# Design review: an antibody Fv against a Clostridia nucleotidyltransferase domain-containing protein

The target is a nucleotidyltransferase domain-containing protein from Clostridia.

Target sequence: MSLNNLDLNDSQRKALYQLKKRINNKYSIVETLVFGSVARNEAEIGSDLDVLVLTNKGMSHKEKHEIYALVTEVNLEYNTNLSVLIVDKVGWESGLYSVLPIKDEIKRDGVRF

Starting Fv, numbered sequentially along each chain: VH: QVQLVQSGAEVKKPGASVKVSCKASGYTFTSYEIHWVRQAPGQGLEYMGWIRPYNGDTNYAQKFQGRVTMTRDTSISTVYMEVRRLRSDDTAVYYCATPDGDTDVWGQGTLVTVSS VL: DIVMTQSPSSLSASVGDRVTITCRASQNINNDLHWYQHEPGKAPKLLIYAASFLAGGVTSRFSGSGSGTDFTLTISTLQPEDFATYYCLQGFSQIYTFGGGTKVDIK

Here is the predicted structure of the unmutated complex.
Amino acid sequence: MSLNNLDLNDSQRKALYQLKKRINNKYSIVETLVFGSVARNEAEIGSDLDVLVLTNKGMSHKEKHEIYALVTEVNLEYNTNLSVLIVDKVGWESGLYSVLPIKDEIKRDGVRF
Amino acid sequence: QVQLVQSGAEVKKPGASVKVSCKASGYTFTSYEIHWVRQAPGQGLEYMGWIRPYNGDTNYAQKFQGRVTMTRDTSISTVYMEVRRLRSDDTAVYYCATPDGDTDVWGQGTLVTVSS
Amino acid sequence: DIVMTQSPSSLSASVGDRVTITCRASQNINNDLHWYQHEPGKAPKLLIYAASFLAGGVTSRFSGSGSGTDFTLTISTLQPEDFATYYCLQGFSQIYTFGGGTKVDIK
Repeated sequence: MSLNNLDLNDSQRKALYQLKKRINNKYSIVETLVFGSVARNEAEIGSDLDVLVLTNKGMSHKEKHEIYALVTEVNLEYNTNLSVLIVDKVGWESGLYSVLPIKDEIKRDGVRF
Repeated sequence: QVQLVQSGAEVKKPGASVKVSCKASGYTFTSYEIHWVRQAPGQGLEYMGWIRPYNGDTNYAQKFQGRVTMTRDTSISTVYMEVRRLRSDDTAVYYCATPDGDTDVWGQGTLVTVSS
Repeated sequence: DIVMTQSPSSLSASVGDRVTITCRASQNINNDLHWYQHEPGKAPKLLIYAASFLAGGVTSRFSGSGSGTDFTLTISTLQPEDFATYYCLQGFSQIYTFGGGTKVDIK
């Protein structure tokens, strides 16, 4: 499955690419995935575009807020509603998320980009 | 307006080193990677590597491992690219580049001529 | 390293022609493929980023398509200023790689 299979407009596609690159300019990213209603092709008008950002190392509260600031900048620039979940690979594999339904949802429906 | 301004042309002998500077302005220097690309006369574009000014992380193309060093000085928003043990086939125009939204910005290029 | 194979290495065309250039990656690079125009004596100019998005300030005669391993740059109606060398660049891996280039000459 690729982004080409999702119902995304050009602004959303640009926003996803730009977000990934701007975060990766500072931090190492393992993966980025679209999940939620957009990944299921069930999104309605005004739905968030949910993005998982998996990082190589744990992120401090300050570093996460820098990423949220990048999300805000991209959303303003491209008129989109990106919403991000930021986790490091270790926390994703063995931490809080290892037993939660959202991990199963993303594994099932997530679209890498 | 994002700008990258490179140091001037250099003439070097084989075996010497060259250090090219790239000064950034018009944006937050630590927010974007700086990439280095060269083109030898009559040849295609060749990717050399990148530096993250944020933390000094670097990565070099295999061909340049061991001969190239990239560094930065965040106090003057400048990156440096050094090629050691120069050979005649290192004669090229060297470019720095950085992303800028829906485009990118390139330095003006620095000609390095290596001749005996 | 990811190898980028461009085709053709050169071509001759006339003003008004439709020109198509291809680039093949040695592995899946998703959409992280970019197209550059290069004239001697100038810095390269970004035309297309992320396979299909027109870079800022670039004429809509240029378009890109493809994903995965096979990518295409199209010039819909060749103009005199379009005679240059074109390069693809993959930005997917830790170390980027250019294709070998395609020189577009006047027929």

All structures and effects here come from a model's prediction of the interface, not from measurement.

## The heavy-chain loops

The first mutant carries heavy-chain G101->Q in CDR-H3, where the glycine backbone hydrogen-bonds to target Q18. Should it be adopted, the target is predicted to be held far more weakly than by the starting design. No reliable binding mode emerges. Glutamine may be too large for this spot, and glycine stays.

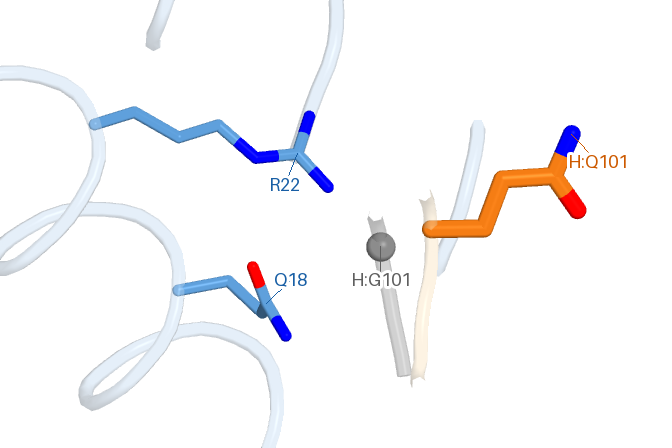
Heavy-chain G101->Q overlaid on the earlier pose, with the old side chain gray, the new one orange and target Q18 and R22 blue. Throughout, dashed lines are the polar contacts of just the one model drawn; a bond that most other predictions lack is treated as absent in the text.

Consider heavy-chain Y32->S with R52->E. Y32 grazes target N25, while R52 rests on N25 and hydrogen-bonds to target S28 and the N24 backbone. The pair greatly hurts predicted binding and is dropped. The complex cannot be placed with confidence. Glutamate's inability to donate arginine's hydrogen bonds is a plausible cause, though either replacement could contribute.

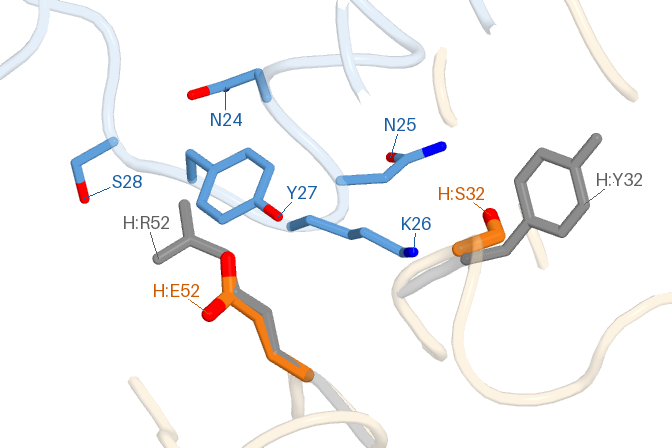
Heavy-chain Y32->S and R52->E overlaid on the earlier pose, beside target N24 through S28.

Heavy-chain T30->Q and E33->I change two CDR-H1 residues: T30 brushes target K26, and E33 lies against target N25. Together they seem to enhance predicted affinity greatly, giving the best design so far. Q30 remains peripheral, while I33 keeps the N25 contact and adds a backbone hydrogen bond to it. Heavy-chain Y54 gains contact with target Y27, and R52 loses its bond to target S28. Isoleucine may fit against the neutral N25 better than a partly buried charge does, but the replacements are not tested separately.

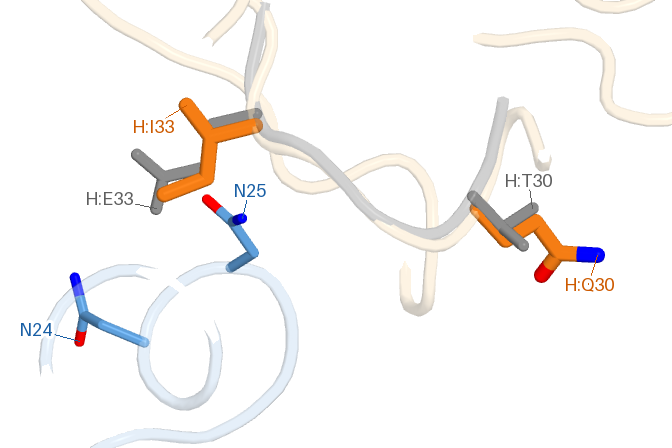
Heavy-chain T30->Q and E33->I with target N24 and N25.

Heavy-chain Q30->T restores threonine at the fringe of target K26, and heavy-chain T103->L alters a residue with no stable target contact. The predicted effect on binding: probable improvement, and both are carried forward. T30 only skims the target, and L103 makes no lasting contact. However, heavy-chain D102 now lies against target Q18 and forms a salt bridge with R22, and light-chain Y96 hydrogen-bonds to target K21. Heavy-chain R52 and G101 each lose a hydrogen bond, to target N24 and Q18 respectively. The benefit may be indirect, through a shift in CDR-H3.

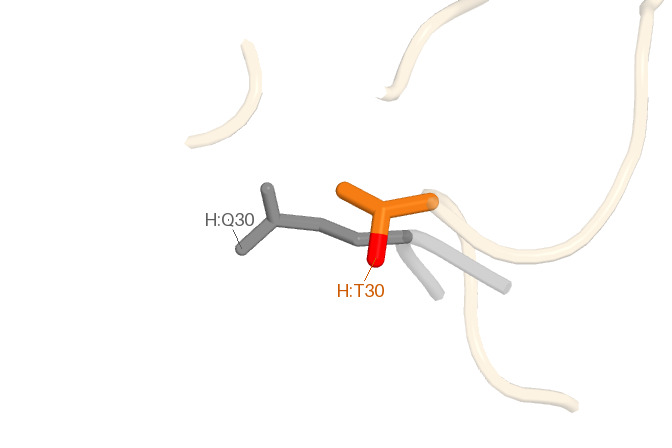
Heavy-chain Q30->T, with no target residue near enough to draw.

## CDR-L1, CDR-H1 and CDR-H2

The next mutant combines heavy-chain T30->Y, at the margin of target N25 and K26, with light-chain D32->F, whose aspartate forms a salt bridge with target K21. Should these be adopted, the target is expected to be held more weakly, so neither is kept. Y30 stays marginal, and F32 meets target Y17, K20 and F113. Light-chain G91 loses its bond to K21, and heavy-chain D102 approaches the like-charged target E77. The added nonpolar contact may not repay this disturbance of polar groups.

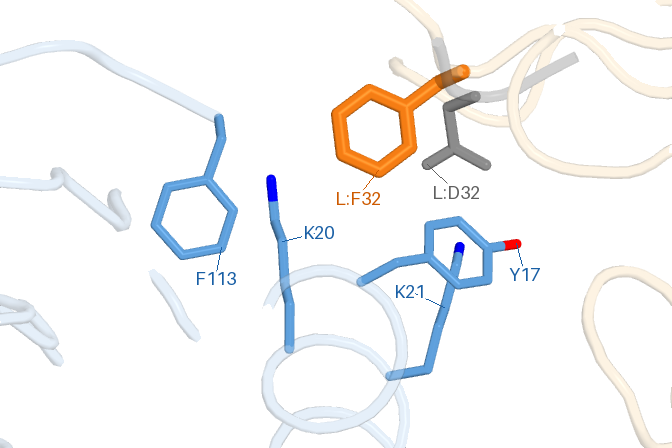
Light-chain D32->F among target Y17, K20, K21 and F113.

Let's talk about heavy-chain T30->K with R52->N. T30 skims target N25 and K26, whereas R52 leans on both and bonds to the N24 backbone. The pair severely hurts modelled binding, and no dependable pose results. Asparagine may be too short to stand in for arginine, and a lysine near target K26 could add repulsion.

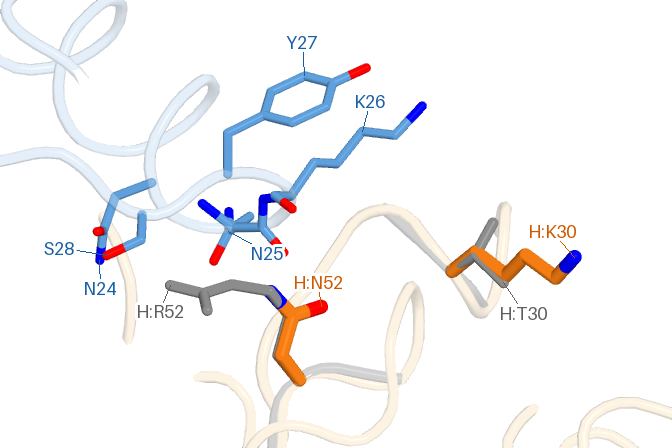
Heavy-chain T30->K and R52->N overlaid on the earlier pose, beside target N24 through S28.

Heavy-chain I33->Y replaces the residue that sits against target N25 and shares a backbone hydrogen bond with it. This seems to diminish predicted affinity sharply. The binding mode becomes uncertain, perhaps because there is no room for an aromatic ring.

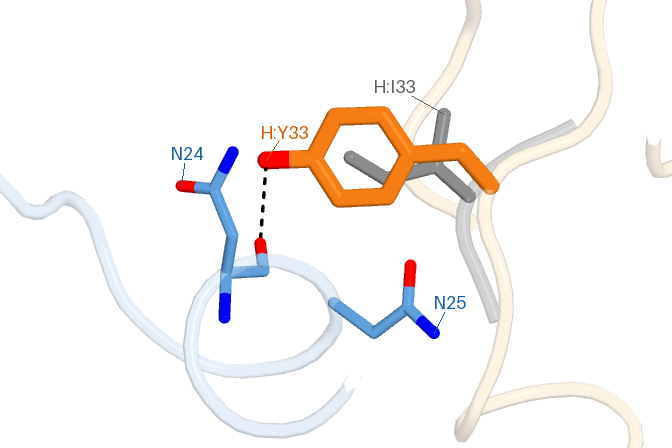
Heavy-chain I33->Y beside target N24 and N25.

Heavy-chain N55->W enlarges a CDR-H2 residue that only grazes target K26. The computed effect on binding: probable impairment. W55 bonds to the K26 backbone and covers target Y27, but heavy-chain Y54 loses its own Y27 contact. Tryptophan appears to displace a useful neighbor, and N55 stays.

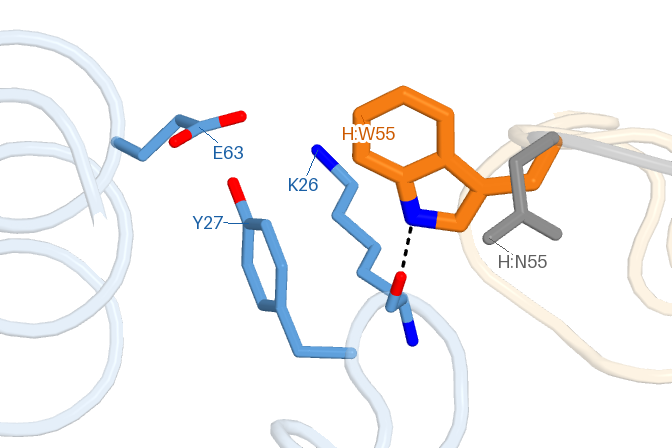
Heavy-chain N55->W with target K26, Y27 and E63.

## Around target Y17, Q18 and K21

Light-chain G91->T adds a side chain in CDR-L3, where the glycine backbone hydrogen-bonds to target K21. Should it be adopted, the target is predicted to be held about as tightly, so glycine is retained. T91 has no persistent contact, and the salt bridge from light-chain D32 to K21 also disappears. Other partners of K21 may make up for these losses.

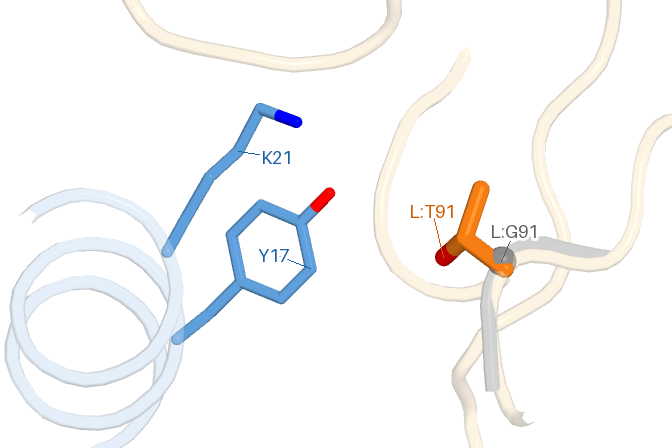
Light-chain G91->T near target Y17 and K21.

Now take light-chain Y49->A, at a framework tyrosine that lies against target Y17. It badly hurts predicted binding. Alanine no longer reaches the target, and a hydrogen bond gained between heavy-chain R52 and target N24 does not compensate. Contact between the two aromatic rings is probably a main support of the interface.

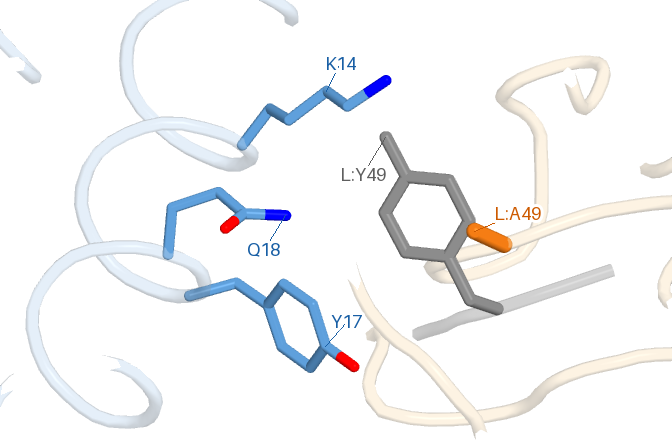
Light-chain Y49->A with target K14, Y17 and Q18.

Heavy-chain G101->S revisits a glycine that now only brushes target Y17 and Q18. It seems to leave modelled affinity roughly intact and is not kept. Serine hydrogen-bonds to Q18 and heavy-chain R52 engages target Y27, while light-chain D32 and G91 release target K21. Gains and losses may cancel, and serine apparently fits where the longer glutamine does not, although the backgrounds differ.

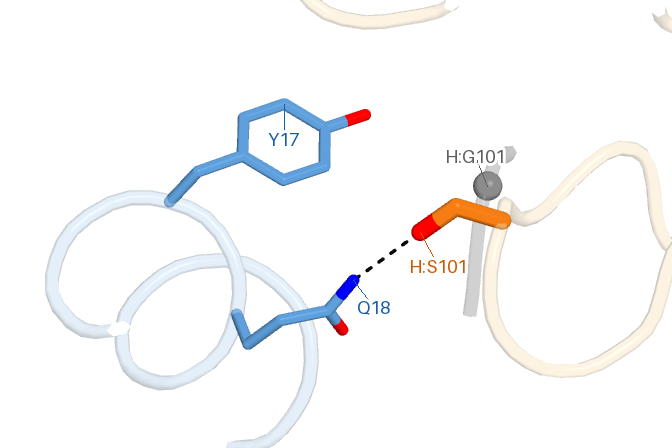
Heavy-chain G101->S beside target Y17 and Q18.

## Around target N25

This mutant pairs heavy-chain R52->T with light-chain N30->T. R52 spans target N24 to K26, and N30 lightly touches target R112 and F113. The predicted effect on binding: probable impairment, and a large one. T52 scarcely reaches N25. Light-chain T30, D32 and F92 gain contacts with target F113, K20 and R112 respectively, without rescuing the mutant. Every mutant lacking R52 fares much worse, which suggests that its reach matters, though each carries a second replacement.

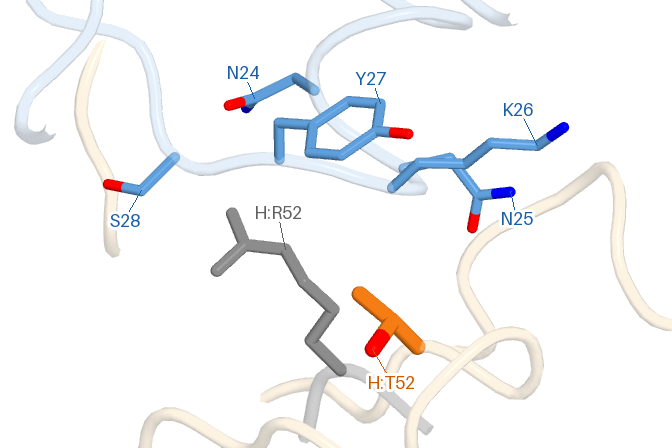
Heavy-chain R52->T facing target N24 through S28.

Heavy-chain D102->Q removes the charge from a residue that rests on target Q18 and forms a salt bridge with R22. Should it be adopted, the target is expected to be held more tightly, and this becomes the best design so far. Q102 lies along target K21 and hydrogen-bonds to N25. Heavy-chain G101 regains its backbone bond to target Q18, and heavy-chain Y54 adds a bond to target Y27. The longer, neutral amide probably spans this stretch of helix well enough to outweigh the lost salt bridge.

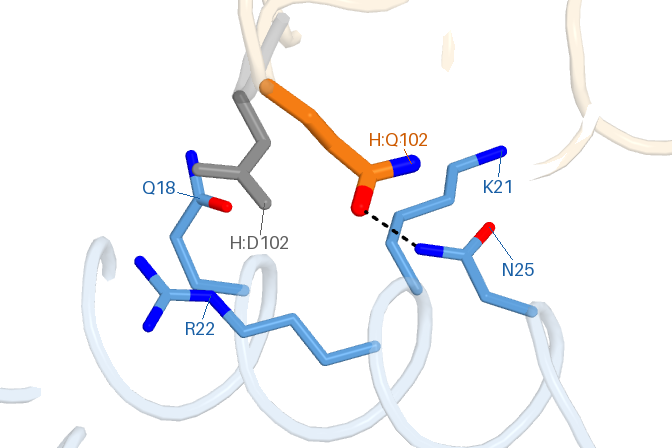
Heavy-chain D102->Q with target Q18, K21, R22 and N25.

Let's turn to heavy-chain I33->F with light-chain N30->T. I33 holds target N25, and N30 grazes target F113. The pair greatly hurts computed binding and leaves no trustworthy pose. The resemblance to I33->Y points to crowding by the ring, though the light-chain replacement may share the blame.

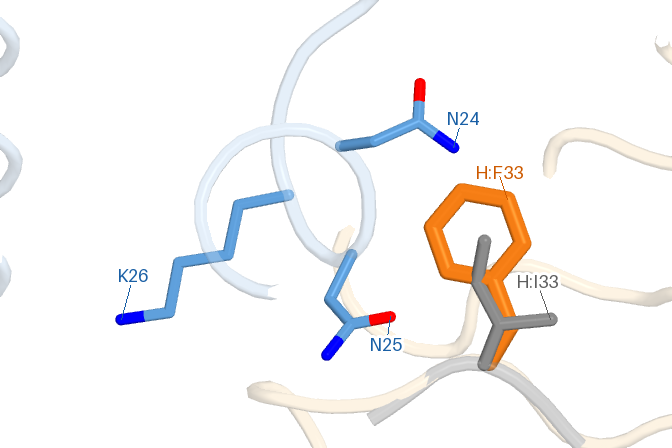
Heavy-chain I33->F overlaid on the earlier pose, beside target N24, N25 and K26.

## The partners of target K21 and the CDR-H2 edge

Light-chain D32->L and G91->Q alter two partners of target K21, one bound by a salt bridge and the other by a backbone hydrogen bond. Together they seem to diminish predicted affinity greatly. L32 settles against target Y17, and Q91 only skims Y17 and K21. Heavy-chain D100 and G101 lose backbone bonds to target Y17 and Q18, and heavy-chain Q102 trades target K21 for R22. Since other mutants tolerate losing the same two light-chain bonds, the wider disruption of CDR-H3 is the likelier cause.

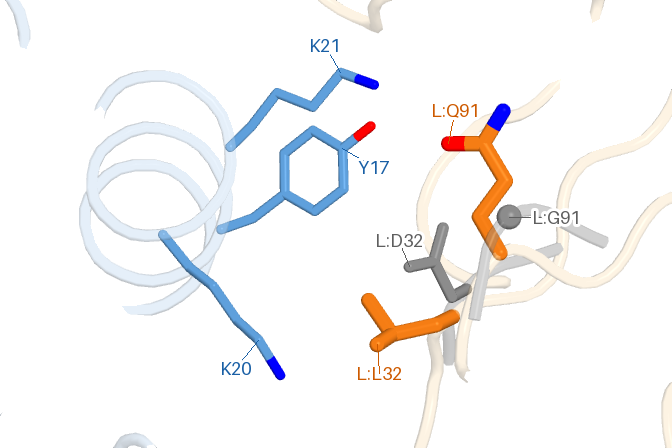
Light-chain D32->L and G91->Q with target Y17, K20 and K21.

Heavy-chain N55->D comes with light-chain Y96->A. N55 brushes target K26, and Y96 hydrogen-bonds to target K21. The modelled effect on binding: probable severe impairment. D55 forms no salt bridge with K26, and A96 falls out of contact. Heavy-chain D100 loses its bonds to target Y17 and K21, and G101 its bond to target Q18. Y96 may brace CDR-H3 as well as hold K21, though its role is not isolated.

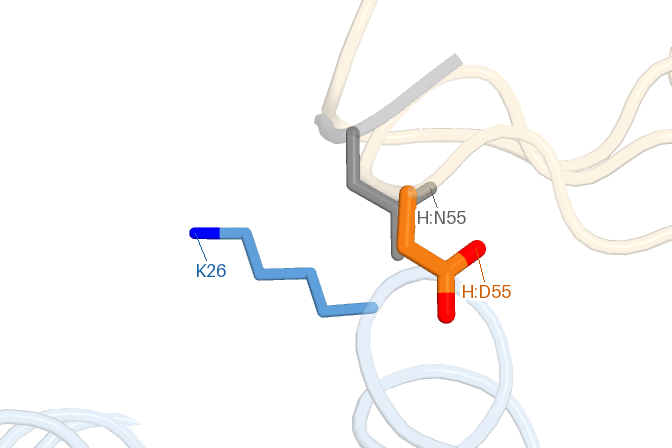
Heavy-chain N55->D beside target K26.

## The whole interface

The best design overall carries heavy-chain E33->I, D102->Q and T103->L with an unchanged light chain. Its interface is modelled with confidence, and it is predicted to bind far better than the start.

Final Fv: VH: QVQLVQSGAEVKKPGASVKVSCKASGYTFTSYIIHWVRQAPGQGLEYMGWIRPYNGDTNYAQKFQGRVTMTRDTSISTVYMEVRRLRSDDTAVYYCATPDGQLDVWGQGTLVTVSS VL: DIVMTQSPSSLSASVGDRVTITCRASQNINNDLHWYQHEPGKAPKLLIYAASFLAGGVTSRFSGSGSGTDFTLTISTLQPEDFATYYCLQGFSQIYTFGGGTKVDIK

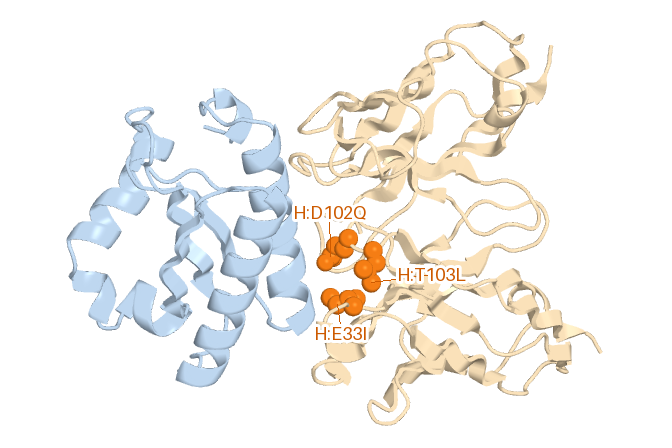
The final complex, with the target pale blue, the binder pale orange and the side chains that differ from the start as orange spheres.

The predictions favor a binder built around target Y17, K21 and N25. For Y17, keep the aromatic light-chain Y49, flanked by light-chain H34 and A50. For K21, provide acidic groups and hydrogen-bond acceptors: heavy-chain D100 and light-chain Y96, D32 and the G91 backbone, of which the last two contacts appear more expendable. Around N25, the favored heavy-chain residues are a compact aliphatic I33, a long hydrogen-bond donor in R52 and a neutral amide in Q102, with Y54 covering target K26 and Y27. Heavy-chain L103 may help indirectly.

The predictions argue against aromatic rings at heavy-chain 33, a long side chain at heavy-chain 101, tryptophan at heavy-chain 55 and truncation of light-chain Y49. On evidence from paired replacements only, they also discourage shortening heavy-chain R52, removing light-chain Y96 and making light-chain 32 hydrophobic.